Nanobody mutants against an Actinomycetes STAS domain-containing protein

The target, a STAS domain-containing protein from Actinomycetes: MTEPGKIIVNTTRVNTTVIMNCSGDLDVTTAAILERQIEDALRTDPAAIVVDLTELDFLAARGMNVLIAATGRLGDRVKFLVVADGPKTRRPMTLIGVDNQVSLHPTRATALAAVDPAGPGATLSV

The starting nanobody, numbered sequentially rather than by an antibody scheme: QVQLQESGGGLVQPGSSLRLSCAASGFSLSDSNMHWVRQAPGKGPEWVSSIFGPEGYTYYATSVKGRFSISRDNPSKTLYLQMNSLRPEDSAVYYCARIDDDLSATEDTFERYRGQGTQVTVSS

Predicted complex (target, then binder):
């Protein structure tokens, strides 16, 4: 169990996609850490940023604001995707309808498929 | 202590404009993260727009971007949503909400963060 008010963000890269694996709490005391990591990733000119909340213990309103702001600021130039599936992460976002805007995916695999729909093993629709 | 009251809704035809107001009291509007959220009958809440912090950065759902504009007047403690080119799918009860870090993991009702709402109906 990650200590309350702490977040760990482990950043990896797959091709031009930056993946941020988050564990702990995303709240008022930790939101700036994720914001800084997103800004640092943008300096590398990625095609996409994936924020993976699978291991996150708690998602507060301030954390949702970071995800909303990132979605709006990145626009069409950098794809911004969020992995969240479960009551601790996905449900708070659906409570106020933020999922209508933030690209939510149940697994890292489905998020990465959305970044590159024609990737290895994919079948193009006719 | 914290109070929000929406107004300005009504029945309009497609293509019309409306401006919604949200009267705020009991907190500093200029320092808050404020949201508009709408809810149609039998559906879940749908986030519409936000204005964040003292800087006033604004964000919009894709379905309303270019048609809606969020703003606030800090002296009058009023949040606004200007809605242009209204469509039947915009019909809903519109709520303003103050959502900073009051949302907890055990809190799962939107009603605690919003006003009473104002009905917007766009006839098809």

Binding has not been measured; every structure and outcome here is a computed prediction.

1. Binder Asp101, in CDR3, touches target Val28 and forms a salt bridge with target Arg62, while binder Asp108 and Phe110 have no steady partners. Are Asp101Ser, Asp108Leu and Phe110Ala together a gain, a loss or a wash? Result: A predicted loss, so the start remains the running best. The mutant cannot be placed reliably on the target. Removing the charge opposite Arg62 may contribute.

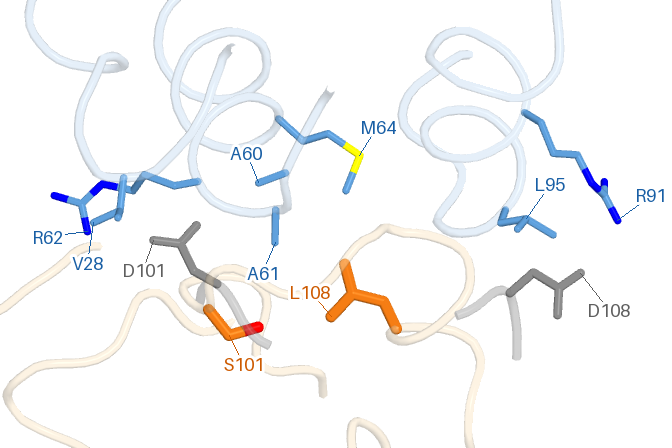
Asp101Ser and Asp108Leu near target Val28, Arg62, Arg91 and Leu95, with old side chains grey, new ones orange and target residues blue. In every panel, a dashed line is a polar contact in that particular model; the discussion ignores those that don't recur across predictions.

2. Binder Tyr59, in CDR2, rests against target Ile68 and Ala69; Thr109 in CDR3 makes no lasting contact. If we introduce Tyr59Asp and Thr109Trp, should the binder improve? Result: No, expect a large decline. No dependable binding position emerges. A charged aspartate probably suits this nonpolar helix surface poorly, though the tryptophan could also be responsible.

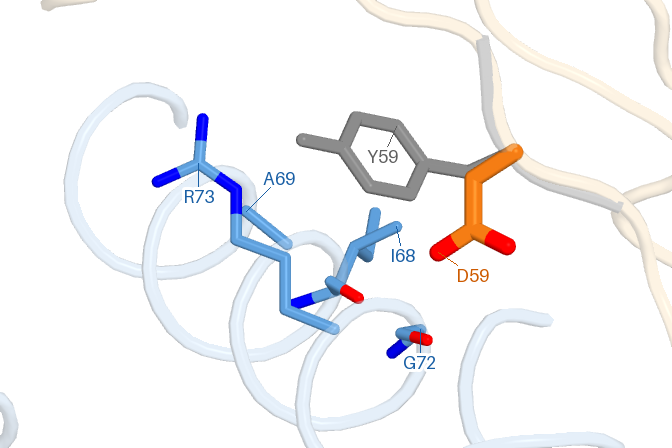
Tyr59Asp, overlaid on the earlier pose, beside target Ile68 and Ala69.

3. Binder Tyr57 (CDR2) and Ala105 (CDR3) lack steady contacts, while Asp101 meets target Val28 and Arg62. Do Tyr57Glu, Asp101Glu and Ala105Phe render the binder less effective? Result: Yes, it is predicted to be less effective. The modelled complex is too uncertain for its contacts to explain why.

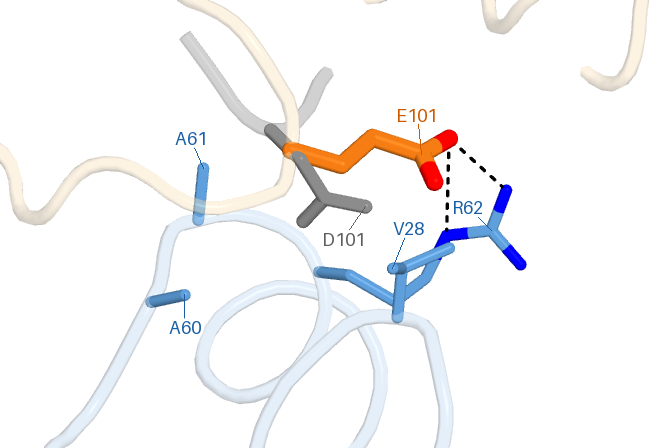
Asp101Glu beside target Val28 and Arg62.

4. In CDR3, Asp100 grazes target Ala61, Ser104 grazes target Phe58, and Phe110 has no regular partner. Is complex formation favoured or disfavoured by Asp100His, Ser104Met and Phe110Val? Result: Favoured in the model, and this becomes the running best. Met104 lies against target Phe58, Lys88 and Pro92, His100 still grazes Ala61, and Val110 brushes target Leu95 and Ile96. Binder Val37 and Ile99 gain contact with target Ile96 and Ala61, respectively. Added nonpolar packing plausibly helps, but no one mutation can take the credit.

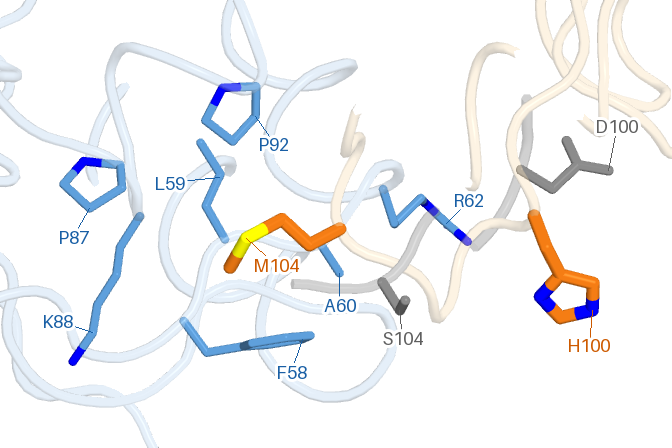
Ser104Met and Asp100His, with target Phe58, Arg62, Lys88 and Pro92.

5. Binder Met104 now sits against target Phe58, Lys88 and Pro92. Is Met104Ile a neutral change for binding? Result: No, it is predicted to be highly detrimental. The binder has no convincing placement. Both residues are hydrophobic, so shape is the likelier cause: the stiffer isoleucine may fit this version of CDR3 poorly.

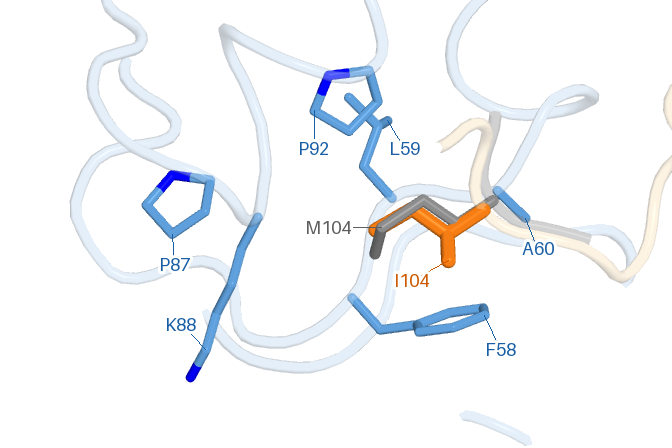
Met104Ile beside target Phe58, Lys88 and Pro92.

6. Binder Phe52 (CDR2) touches target Asn65 and Ile68. In CDR3, Leu103 shares a backbone hydrogen bond with target Ala61, and Glu107 pairs with target Arg91 and touches Leu95. After Phe52Tyr, Leu103Tyr and Glu107Leu, does the nanobody bind more or less avidly? Result: Far less avidly, the prediction suggests. Without a trustworthy complex, crowding by the tyrosines and the missing charge are only possible causes.

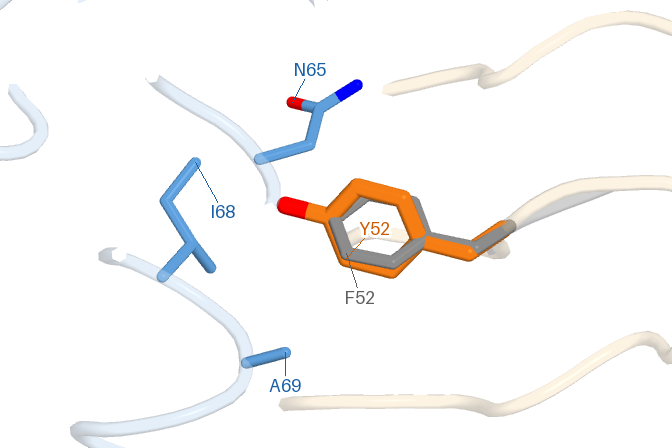
Phe52Tyr, overlaid on the earlier pose, near target Asn65 and Ile68.

7. Binder Tyr59 contacts target Ile68 and Ala69, Ile99 in CDR3 contacts target Ala61, and Met104 covers the target's Phe58 patch. Are Tyr59Val, Ile99Ala and Met104Val a gain, a loss or a wash? Result: A large computed loss. No reliable arrangement appears, perhaps because shrinking three contacting side chains at once removes too much packing.

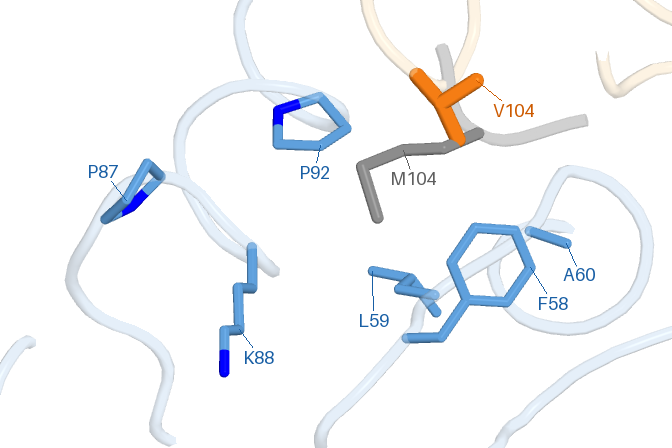
Met104Val near target Phe58, Lys88 and Pro92.

8. Binder Asp101 and Asp102 both touch target Val28. Asp101 also has its Arg62 salt bridge and backbone hydrogen bonds to target Ala61 and Arg62. Should Asp101Gln with Asp102Tyr improve the binder? Result: No, expect a steep decline. Tyr102 still touches Val28, but binder Gln101 keeps only the packing and backbone bond with Arg62, and the nanobody shifts. Weaker anchoring of CDR3 is a possible cause.

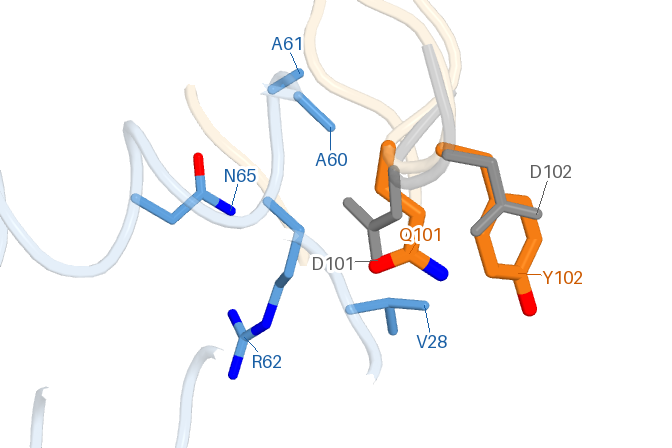
Asp101Gln and Asp102Tyr near target Val28, Ala61 and Arg62.

9. Binder Glu107 forms a salt bridge with target Arg91 and leans on Leu95. Does Glu107Asp make the binder less effective? Result: Yes, much less effective in the model. The salt bridge survives, but the Leu95 contact goes, as does binder Asp101's backbone bond to target Ala61. New contacts with target Ile96 and Asn100 do not compensate. The shorter side chain may strain the loop to reach Arg91.

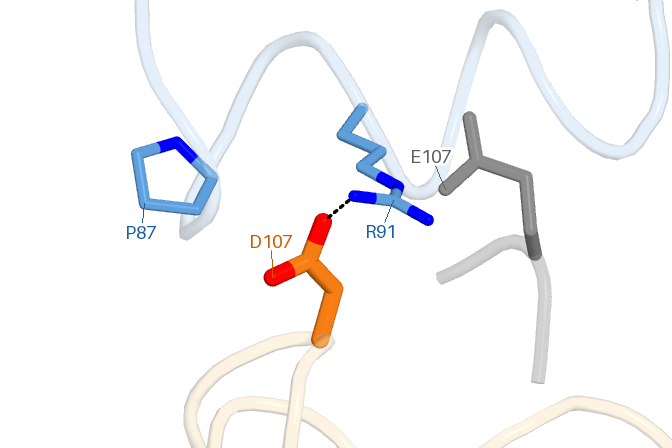
Glu107Asp near target Pro87 and Arg91, with the old binder overlaid on the new pose.

10. Binder His100 only skims target Ala61. Does His100Pro favour or disfavour complex formation? Result: It is predicted to favour it, giving a new running best. Pro100 also just skims Ala61, but the nanobody shifts. Binder Asn33 hydrogen-bonds to target Asn65, binder His35 meets target Ile96, and framework Trp47 gains a hydrogen bond to the Ile96 backbone, while some framework packing is lost. Proline may restrict CDR3 to a useful shape. The new contacts alone cannot explain the gain, since mutant 8 makes them too.

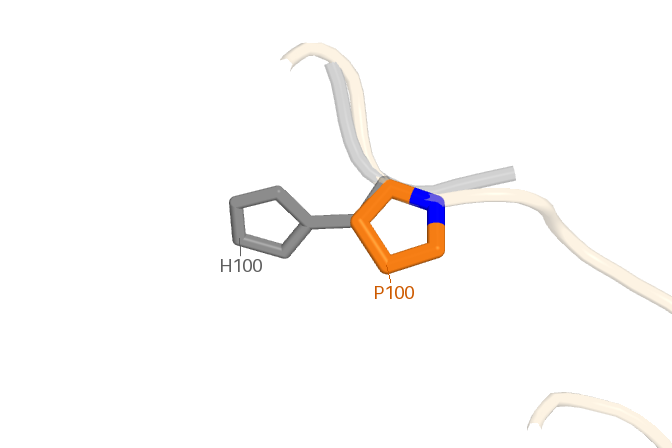
His100Pro, with no target residue near enough to draw.

11. Binder Pro100 has just that glancing contact with target Ala61. Is Pro100Arg neutral as far as binding goes? Result: No, it is computed to be detrimental. Arginine touches Ala61 just as lightly, but the nanobody moves, and its Trp47 trades target Ile96 for Ile68, Gly97 and Val98. This suggests that binder position 100 acts through loop shape.

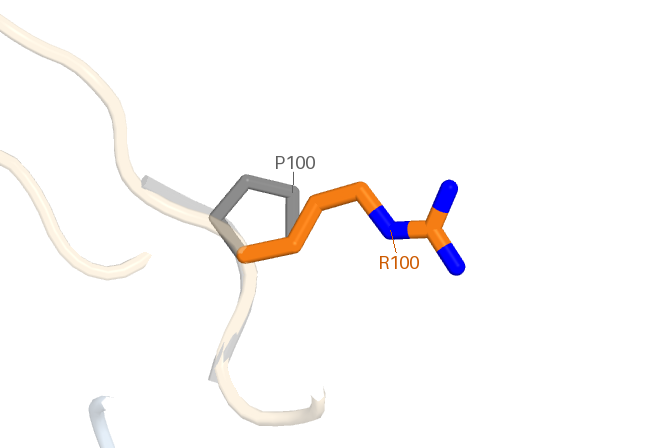
Pro100Arg, with no target residue within drawing distance.

12. Binder Asp101 and Glu107 pair with target Arg62 and Arg91, respectively, and Leu103 bonds to the backbone of target Ala61. After Asp101Asn, Leu103Phe and Glu107Gln, is binding more or less avid? Result: Less avid, according to the model. The backbone bonds persist, but both salt bridges vanish and Gln107 merely brushes target Leu95. Neutralising both acids may be the cost, although the phenylalanine is not tested separately.

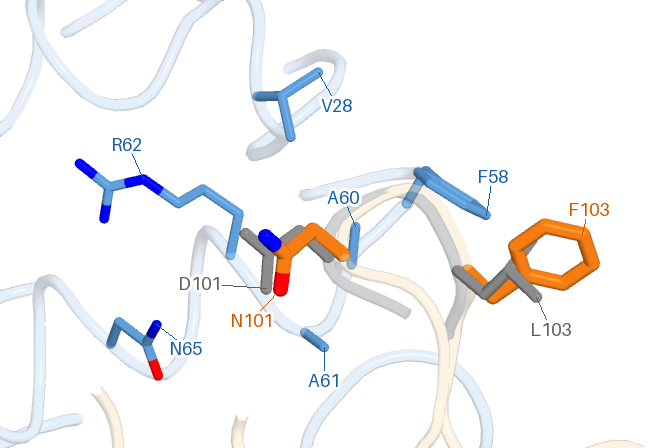
Asp101Asn and Leu103Phe near target Phe58, Ala61 and Arg62.

13. Binder Tyr57 lightly touches target Gly72 and Gln101, and Glu107 pairs with target Arg91. Are Tyr57Asn and Glu107Tyr a gain, a loss or a wash? Result: A large predicted loss. Asn57 has no steady partner, Tyr107 lies on target Leu95 without a salt bridge, and binder Phe52 leaves target Val98. The new ring apparently cannot offset losses in two loops.

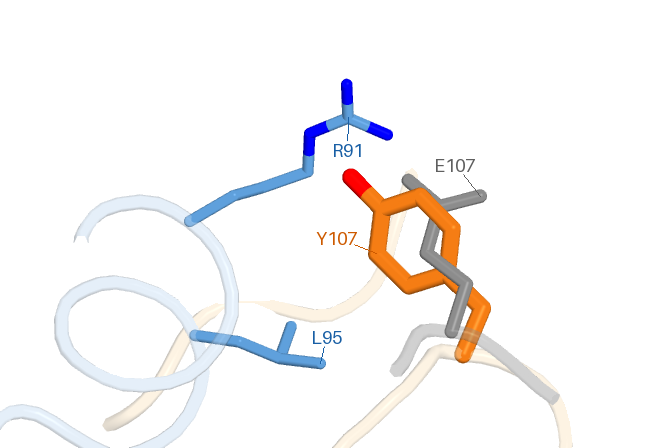
Glu107Tyr beside target Arg91 and Leu95.

14. Binder His35 (CDR1) contacts target Ile96, Tyr57 grazes target Gly72 and Gln101, and Met104 covers target Phe58, Lys88 and Pro92. Should His35Ala, Tyr57Leu and Met104Val bring an improvement? Result: No, expect no meaningful change, and the running best stays. Ala35 loses Ile96 and Val104 loses Lys88, but Leu57 reaches target Ile68 and binder Ile99 picks up Ile96. Gains and losses may cancel.

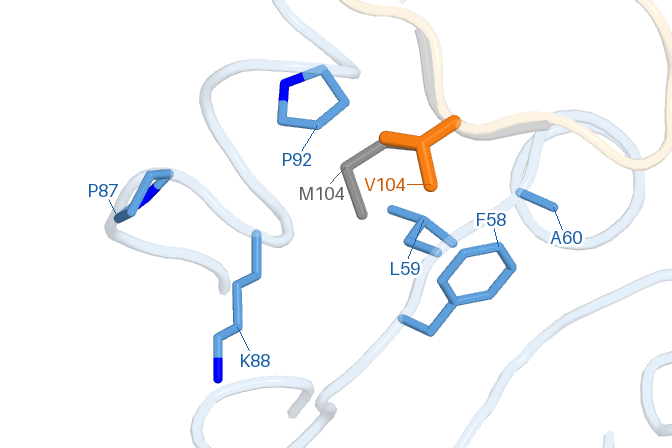
Met104Val with target Phe58, Lys88 and Pro92.

15. Binder Asp101 and Glu107 hold the salt bridges to target Arg62 and Arg91. Do Asp101Glu and Glu107Gln render the binder less effective? Result: No, it is predicted to be about equally effective, and neither mutation is kept. Both bridges go, yet Glu101 retains the backbone bonds and touches target Val28 as well as Arg62, while Gln107 skims target Leu95. The bridges seem dispensable here, perhaps because packing and a nearby negative charge compensate.

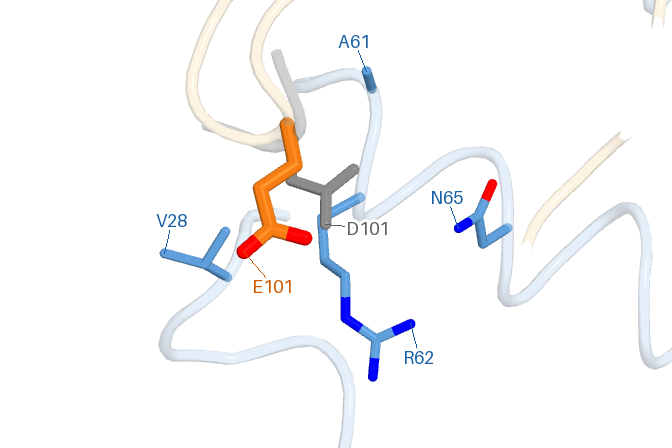
Asp101Glu near target Val28, Ala61 and Arg62.

16. Binder Asp101 and Leu103 grip the target's Ala61–Arg62 segment, and Thr106 in CDR3 brushes target Leu95. Is complex formation favoured or disfavoured by Asp101Trp, Leu103Tyr and Thr106Leu? Result: Strongly disfavoured in the prediction. No credible docked position results. Bulky rings may prevent the close approach that backbone hydrogen bonds need.

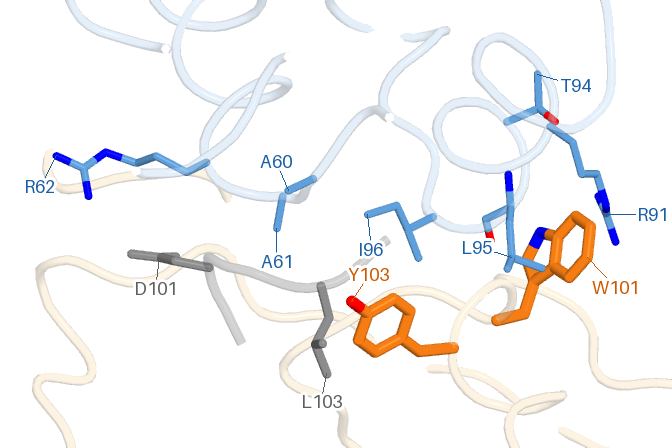
Leu103Tyr and Asp101Trp, overlaid on the earlier pose, with target Ala61, Arg62 and Leu95.

17. Binder Phe52 lies against target Ile68, Val98 and Gln101, and Met104 against target Phe58, Lys88 and Pro92. Are Phe52Val and Met104Ser together neutral for binding? Result: No, they are predicted to be beneficial, and both enter the running best. Val52 contacts target Asn65 and Ile68, and binder Tyr59 gains target Gly97. Ser104 keeps Phe58 and hydrogen-bonds to the backbone of target Leu59. Smaller side chains may let the loops settle closer, though their separate effects are unknown.

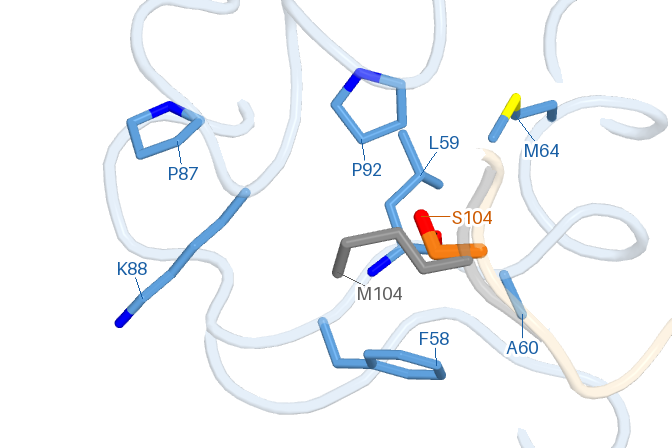
Met104Ser beside target Phe58, Leu59 and Pro92.

18. Binder Ser104 engages target Phe58 and Leu59, while Ala105 nestles against target Pro92 and Ile96. After Ser104Thr and Ala105His, does the nanobody bind more or less avidly? Result: Far less avidly, by the computation. Its placement becomes uncertain. Threonine keeps a hydroxyl, so added bulk at one or both positions is the likelier problem.

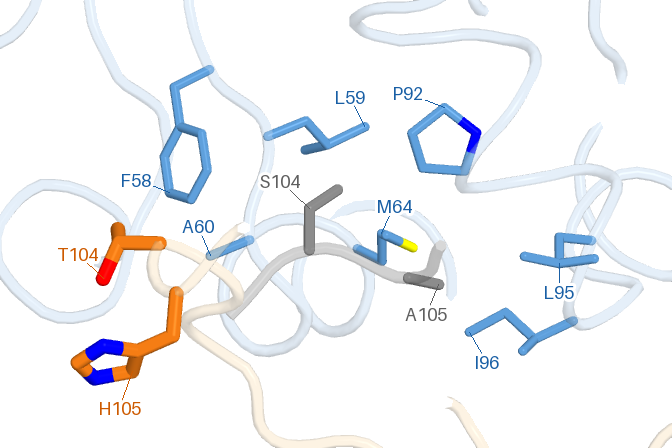
Ser104Thr and Ala105His, overlaid on the earlier pose, near target Phe58, Leu59, Pro92 and Ile96.

The overall best is mutant 17, predicted to be far better than the start, with a confidently modelled interface. It carries Phe52Val, Asp100Pro and Phe110Val, and position 104 is serine again.

Its sequence: QVQLQESGGGLVQPGSSLRLSCAASGFSLSDSNMHWVRQAPGKGPEWVSSIVGPEGYTYYATSVKGRFSISRDNPSKTLYLQMNSLRPEDSAVYYCARIPDDLSATEDTVERYRGQGTQVTVSS

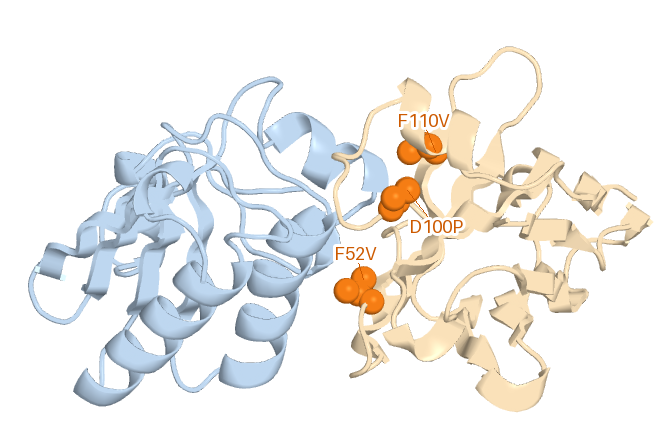
The whole final complex, with the target pale blue, the binder pale orange and side chains that differ from the start as orange spheres.

The predictions favour a CDR3 that hydrogen-bonds to the target's backbone at Leu59, Ala61 and Arg62, using binder Ser104 and the main chain of Asp101 and Leu103. They favour proline at binder position 100, probably for shape, and a small Ala105 against target Pro92 and Ile96. An acid at binder 101 suits target Arg62, and glutamate at 107 reaches target Arg91, although one mutant does about as well without either salt bridge.

Elsewhere the favoured binder offers nonpolar or aromatic side chains: Val52, Tyr57 and Tyr59 around target Ile68, His35 and Trp47 on target Ile96, and Val110 on target Leu95. Binder Asn33 and Tyr60 add hydrogen bonds to target Asn65 and Asn100.

Single mutations argue against Arg100, Ile104 and Asp107 in the binder. Less certainly, because they come with other changes, the predictions also disfavour Asp59, large rings at 101, 103 or 105, and removing the charges at 101 and 107 together.